Researcher: This site is mostly greasy helix, with a few charges and loop backbone at its margins, so a binder has to cover hydrocarbon while accommodating polar groups. The target comes from a mechanosensitive ion channel family protein of Enterobacteriaceae.

Its sequence is: GIGFGLQAIVQNFISGLILLTERPVKVGDWVSLGGVEGDIRRINVRATEIQMGDRSTVIVPNSQFISQTVRNVTMGNALGVVGVILT

The starting binder, an 85-residue minibinder, is: SYYEKRRRLRQRMIRAARRLVRDVREIIKEGGSEDDVENALQDFMDAIKEILKDTDDRELIAEIRKLAEETVYEAADEYEKARSQ

Here is the predicted structure of the unmutated complex.
Amino acid sequence: GIGFGLQAIVQNFISGLILLTERPVKVGDWVSLGGVEGDIRRINVRATEIQMGDRSTVIVPNSQFISQTVRNVTMGNALGVVGVILT
Amino acid sequence: SYYEKRRRLRQRMIRAARRLVRDVREIIKEGGSEDDVENALQDFMDAIKEILKDTDDRELIAEIRKLAEETVYEAADEYEKARSQ
Repeated sequence: GIGFGLQAIVQNFISGLILLTERPVKVGDWVSLGGVEGDIRRINVRATEIQMGDRSTVIVPNSQFISQTVRNVTMGNALGVVGVILT
Repeated sequence: SYYEKRRRLRQRMIRAARRLVRDVREIIKEGGSEDDVENALQDFMDAIKEILKDTDDRELIAEIRKLAEETVYEAADEYEKARSQ
């Protein structure tokens, strides 16, 4: 049968690994991407948690987070790839 | 020393990679789901995070990334082949 999204899980894992190893940003950095703005809180296996100014949390797939231009307002970086320093 | 620390971190990474492969093989044997594989991958990522806290050595980080990618692709392929049979 056709897979249940394991390809997507693996793709997001690899994207998360890129974020962890390239480290262009860190936990607490304010970032903006694709209509989402907020502080990076943590990278999980398939998605990154971003906390917006009004306490809401947005779950962004790691692959989407990597594939879009990301503005790192705290560090002034504007890349299609954004790193996160996890605590 | 630098070389001993690098060796220890590499051994930790190899151990984490072997654990992922073992976990996926257990998932296959028990008829587990993609959600189970995701949980194993989360554990693997957590281990990688801990290893990365202990080094700023860019060559070692690149080696860790390459091994992690290879391991995940191999484990995923093994799961997918088992599911298609």

Modeller: The binder meets it with its second and third helices. All the structures and binding outcomes here are computed, and none is measured.

Researcher: True or false: E34F+K49M would boost the binder's affinity for the target.

Modeller: False; predicted affinity stays level. The binder's Glu34 and Lys49 hydrogen-bond to the backbone of the target's Leu6 and Ile43, respectively. Phenylalanine and methionine give up those bonds but still cover the target's Leu6 and Leu20, which may compensate. The start remains the running best.

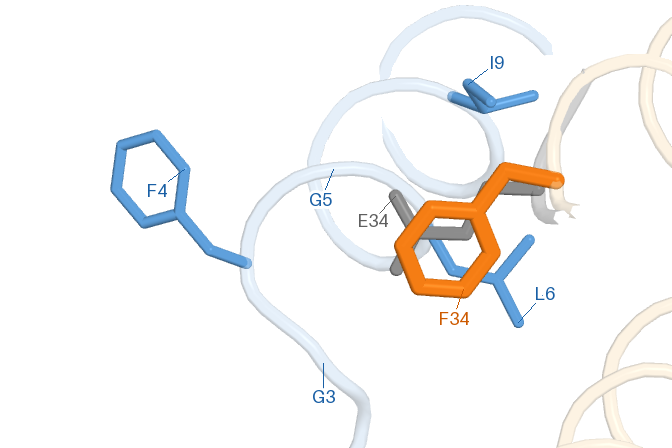
E34F near the target's Gly5 and Leu6, with the old side chain gray, the new one orange and target residues blue. In every panel, a dashed line is a polar contact in that particular model; a bond that most other predictions lack is treated as absent in the text.

Researcher: Does L41E+A68V weaken the interaction?

Modeller: Yes, severely, in the prediction. The binder's Leu41 rests against the target's Phe13, and its Ala68 against Leu17, but the mutant has no reliable placement. Burying a carboxylate beside an aromatic ring is a plausible cause, though valine could also crowd the interface.

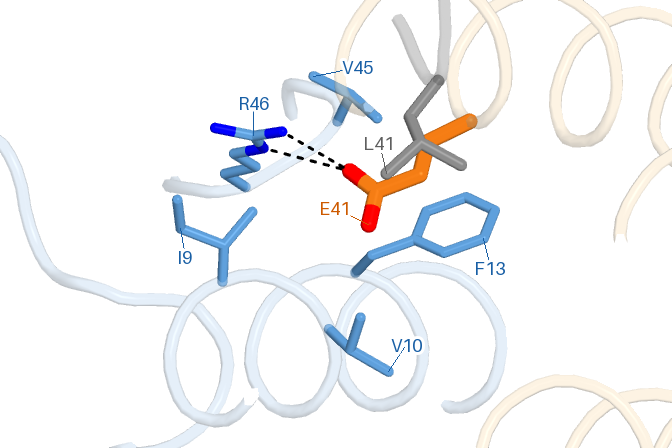
L41E with the target's Ile9, Val10 and Phe13.

Researcher: With L52Q+Y79F, is binding tightened or loosened?

Modeller: Seemingly neither, as modelled. The binder's Leu52 lies against the target's Leu20 and makes a backbone hydrogen bond to Arg23. Glutamine instead bonds to the Leu20 backbone and touches Thr21, apparently an even trade. Binder position 79 covers the target's Leu6 with or without its hydroxyl.

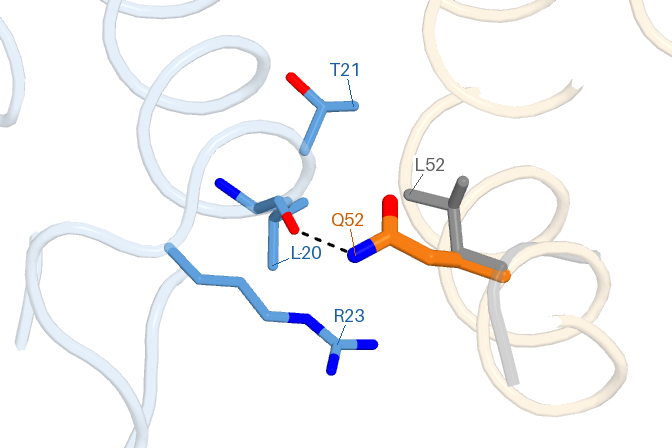
L52Q with the target's Leu20, Thr21 and Arg23.

Researcher: True or false: E38N+E69P would raise affinity.

Modeller: False; predicted affinity goes down. The binder's Glu38 forms a salt bridge with the target's Arg46, which asparagine reduces to a neutral hydrogen bond. Binder Pro69 keeps contact with the target's Ile14 and adds Leu17, but proline tends to disrupt a helix. Either swap could be responsible.

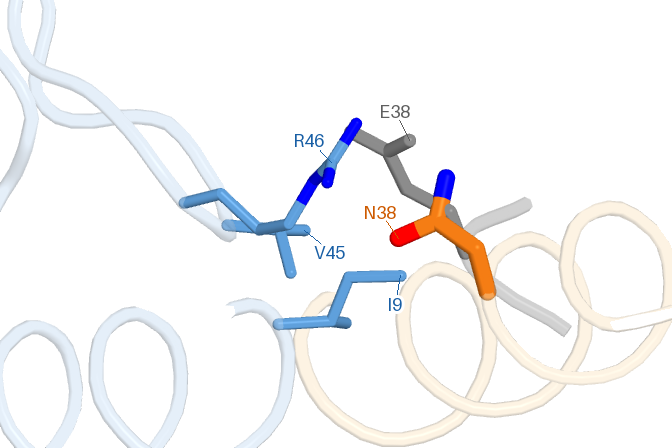
E38N with the target's Ile9, Val45 and Arg46.

Researcher: Does L41N+L52Q weaken the interaction?

Modeller: Yes, the modelled interaction weakens. The binder sits differently, and neither new residue keeps a consistent hold on the target. Since L52Q is tolerated alongside Y79F, suspicion falls on losing the binder's Leu41, a hydrocarbon partner for the target's Phe13.

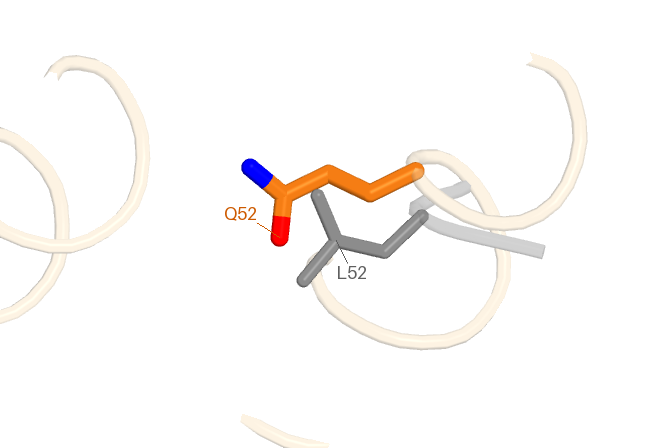
L52Q with the old binder laid onto the new pose, and no target residue close enough to draw.

Researcher: With Q42R+A68T, is binding tightened or loosened?

Modeller: Tightened, by the look of the prediction, and this becomes the running best. Binder Arg42 stays against the target's Val45, though without glutamine's bond to that backbone. Binder Thr68 reaches the target's Phe13 as well as Leu17, which alanine already touches. Its extra bulk may fill a gap, but the swaps cannot be credited separately.

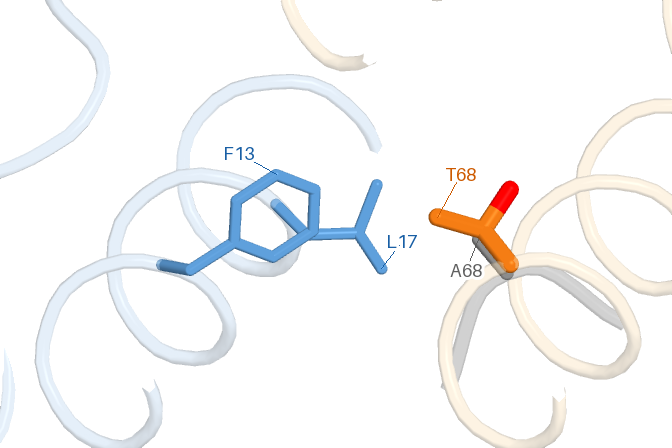
A68T with the target's Phe13 and Leu17.

Researcher: True or false: adding M45Q+E50A would boost affinity.

Modeller: True, computed affinity goes up, and both swaps join the running best. The binder's Met45 spreads over the target's Phe13, Gly16, Leu20 and Val45. Glutamine keeps most of that coverage and hydrogen-bonds to the backbone of target Asn44 and Val45, a sensible fit where helix meets loop. Binder position 50 is off the interface, although alanine could help by favoring the helix. The gain comes despite losing the salt bridge from binder Asp56 to target Arg23.

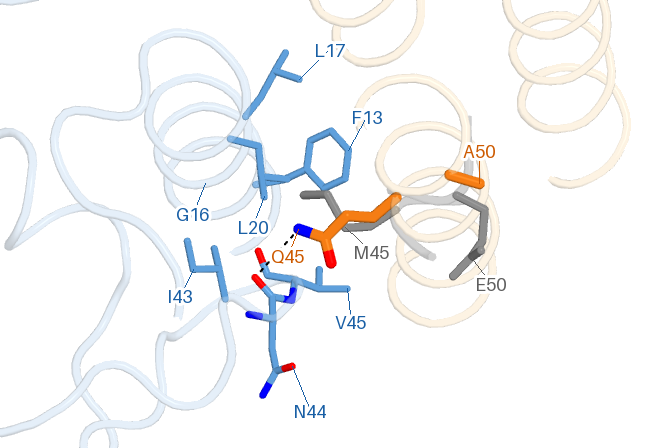
M45Q+E50A with the target's Phe13, Leu20, Asn44 and Val45.

Researcher: Does Y3W+E26R weaken the interaction?

Modeller: No, the predicted interaction is essentially unaffected. Both positions are on the binder's first helix, and neither engages the target before or after the swaps.

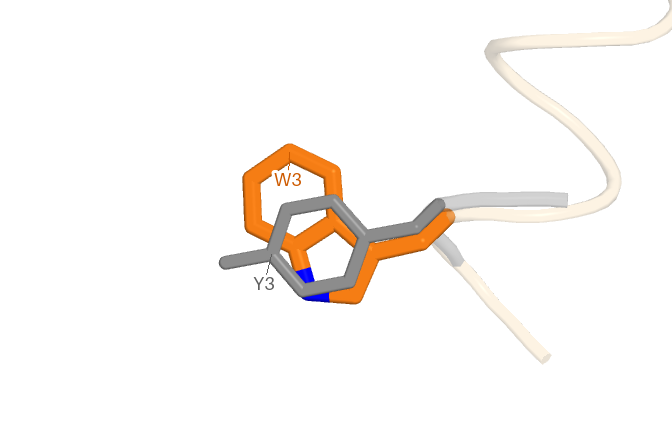
Y3W, with no target residue near enough to draw.

Researcher: With F44L, is binding tightened or loosened?

Modeller: Tightened, according to the prediction, so binder Leu44 enters the running best. Both side chains touch the target's Phe13. With leucine, the binder's Ile48 regains a contact with target Leu17, while its Gln45 leaves Phe13 and its Arg65 leaves Thr21. This lone swap earns the credit, perhaps because removing the bulky ring lets the helices settle better.

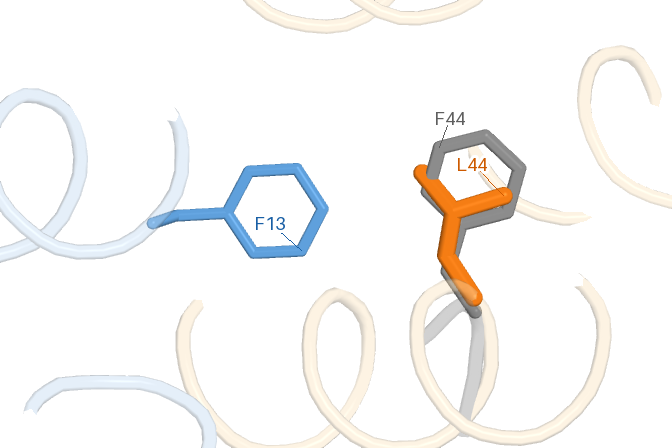
F44L beside the target's Phe13.

Researcher: True or false: E34R+R42F would raise affinity.

Modeller: False; predicted affinity falls sharply. Binder Arg34 still lies against the target's Gly5 and Leu6 but lacks glutamate's backbone hydrogen bond, and binder Phe42 still touches the target's Val45. Losing that bond is harmless in the E34F mutant, so the contacts do not explain so large a drop.

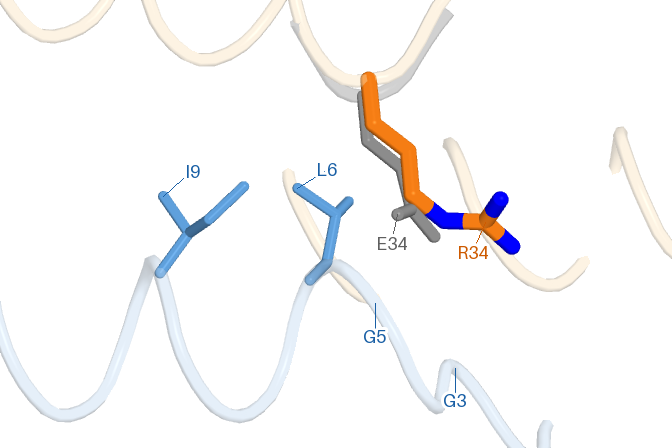
E34R with the target's Gly5, Leu6 and Ile9.

Researcher: Does L44N+E69A weaken the interaction?

Modeller: No, it is computed to be about the same. Binder Asn44 only grazes the target's Phe13, and binder Ala69 only brushes Ile14 and Leu17. Neither of the fuller contacts they replace seems essential, which fits the idea that F44L helps by removing bulk.

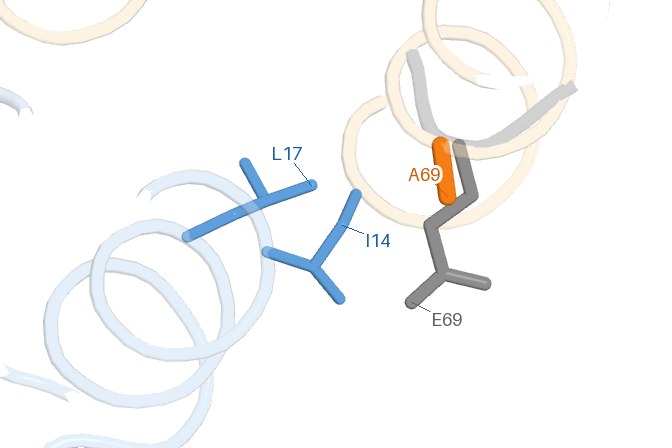
E69A with the target's Ile14 and Leu17.

Researcher: With E38D+E69Q, is binding tightened or loosened?

Modeller: Greatly loosened, by the look of the model. Yet binder Asp38 keeps the salt bridge to the target's Arg46, and binder Gln69 keeps contact with Ile14. The binder's Arg42 now sits close to that target arginine, so the shorter acid may draw like charges together. The binder's Ile48 also leaves target Leu17. As position 69 tolerates alanine, I suspect the aspartate, without proof.

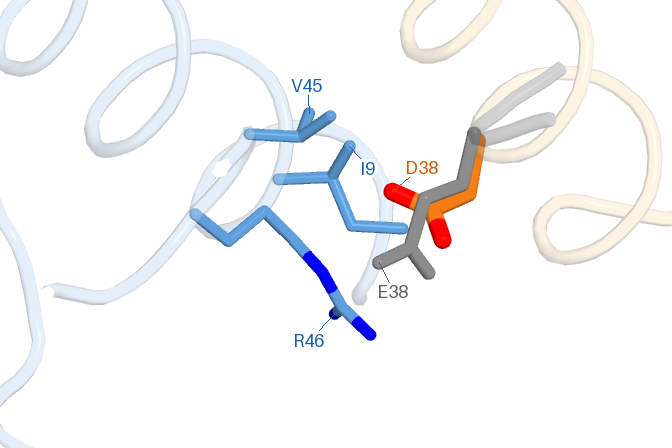
E38D with the target's Ile9, Val45 and Arg46.

Researcher: True or false: R42A+Y73Q would boost affinity.

Modeller: False; modelled affinity stays level. Binder Ala42 hardly reaches the target's Val45. The binder's Tyr73 covers target Val10 and Ile14, whereas glutamine just skims Gln7 and Val10. Both large side chains look dispensable, hinting that Thr68 matters more in the earlier Q42R+A68T gain.

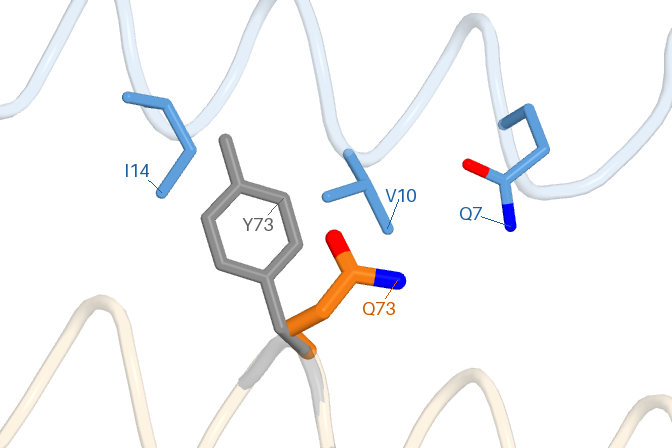
Y73Q with the target's Gln7, Val10 and Ile14.

Researcher: Does R65E weaken the interaction?

Modeller: No, the prediction is essentially unchanged. The binder's Arg65 forms a salt bridge with the target's Glu22 and leans on Leu17 and Ile18. Glutamate puts a like charge near Glu22, but keeps the Leu17 contact and hydrogen-bonds to target Thr21. That bond may offset the cost, or the salt bridge may be worth little.

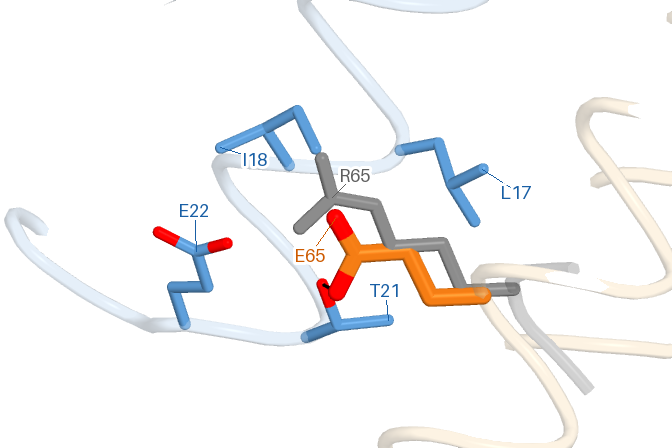
R65E with the target's Leu17, Ile18, Thr21 and Glu22.

Researcher: With E38W+L52M, is binding tightened or loosened?

Modeller: Loosened a great deal, as predicted. Binder Trp38 touches the target's Ile9, Val45 and Arg46 but cannot form the salt bridge. Binder Met52 keeps target Thr21 and loses Leu20, and the binder's Glu34 loses its backbone bond. Every mutant replacing binder Glu38 fares worse, suggesting that both its charge and its length matter, though each carries a second swap.

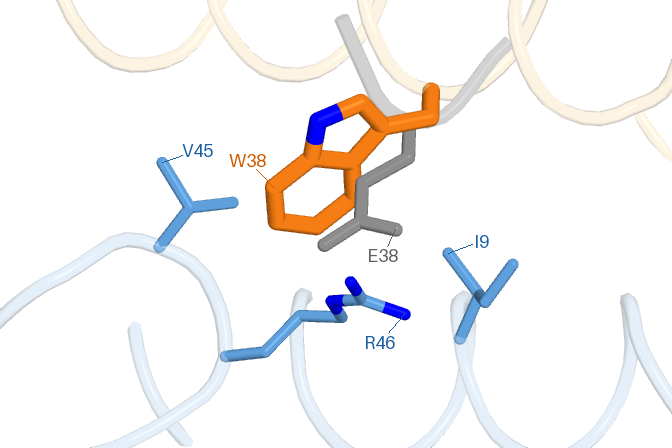
E38W with the target's Ile9, Val45 and Arg46.

Researcher: True or false: Y73H+E80Y would raise affinity.

Modeller: False; computed affinity holds steady. Binder His73 has only a glancing contact with the target's Val10 and Ile14. The binder's Glu80 touches target Ile2 and Leu6 and bonds to the Gly3 backbone, while tyrosine merely brushes Leu6. These third-helix contacts appear to contribute little.

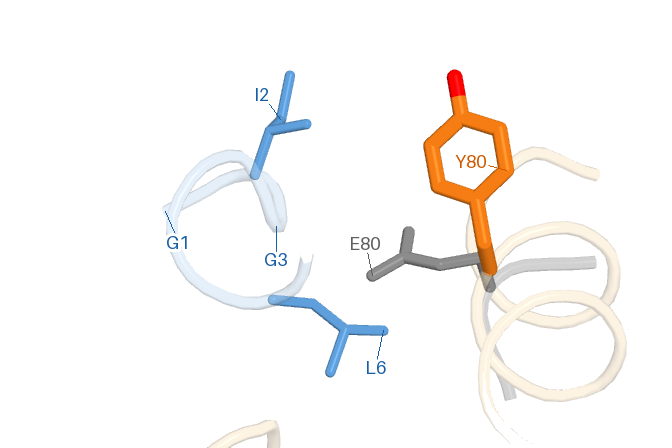
E80Y with the target's Ile2, Gly3 and Leu6.

Researcher: Does E34D weaken the interaction?

Modeller: No, the modelled interaction is about as strong. Binder Asp34 loses touch with the target's Gly5 but retains both the Leu6 contact and the bond to its backbone. A shorter acid seems adequate here.

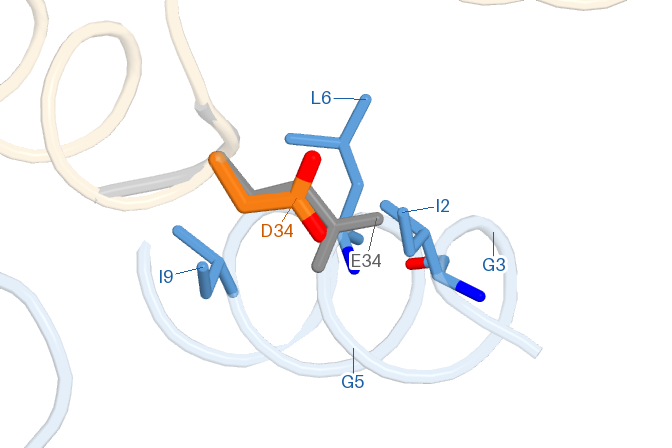
E34D with the target's Gly5, Leu6 and Ile9.

Researcher: With A76N+E80N, is binding tightened or loosened?

Modeller: Seemingly neither, in the prediction. Binder Asn76 touches the target's Val10 in addition to alanine's partner, Leu6. Binder Asn80 gives up target Ile2 and the Gly3 bond, and scarcely meets Leu6. This end of the interface appears tolerant of change.

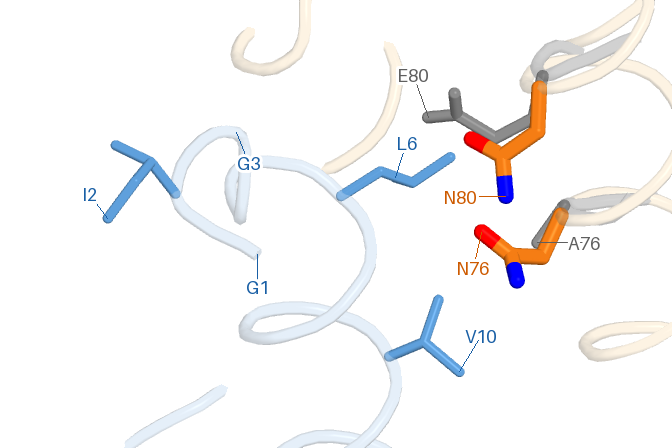
A76N+E80N with the target's Gly3, Leu6 and Val10.

Researcher: Which design comes out best overall?

Modeller: The one carrying Q42R+F44L+M45Q+E50A+A68T. It is predicted to bind far better than the start, with a confidently modelled interface.

Its sequence is: SYYEKRRRLRQRMIRAARRLVRDVREIIKEGGSEDDVENALRDLQDAIKAILKDTDDRELIAEIRKLTEETVYEAADEYEKARSQ

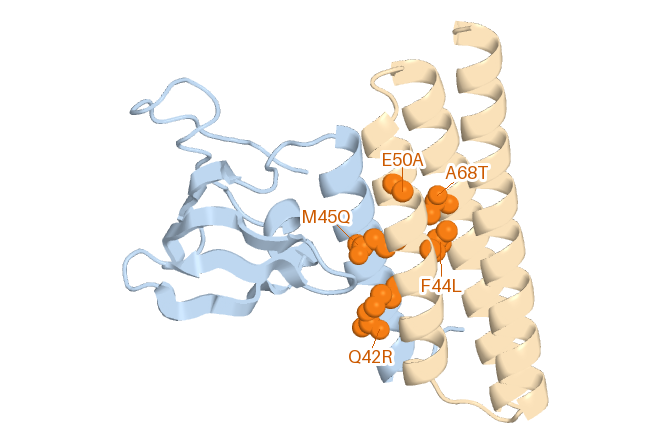
The whole final complex, with the target pale blue, the binder pale orange and side chains that differ from the start as orange spheres.

Researcher: What does this target want from a binder?

Modeller: The predictions favor well-fitted, medium-sized side chains over the target's Phe13 and Leu17: leucine at binder positions 41 and 44, with Ile48 and Thr68 alongside. Where the greasy face meets the loop, they favor binder Gln45 bonding to the backbone of target Asn44 and Val45, and binder Glu38 pairing with target Arg46. Of these choices, only Leu44 is isolated by a single swap. Binder positions 65, 73, 76, 79 and 80 look more permissive.

They argue against a polar residue at binder position 41, phenylalanine at 44, and a shorter or neutral replacement at 38. Proline at 69 and the combination E34R+R42F are also best avoided, though most of these warnings rest on paired swaps.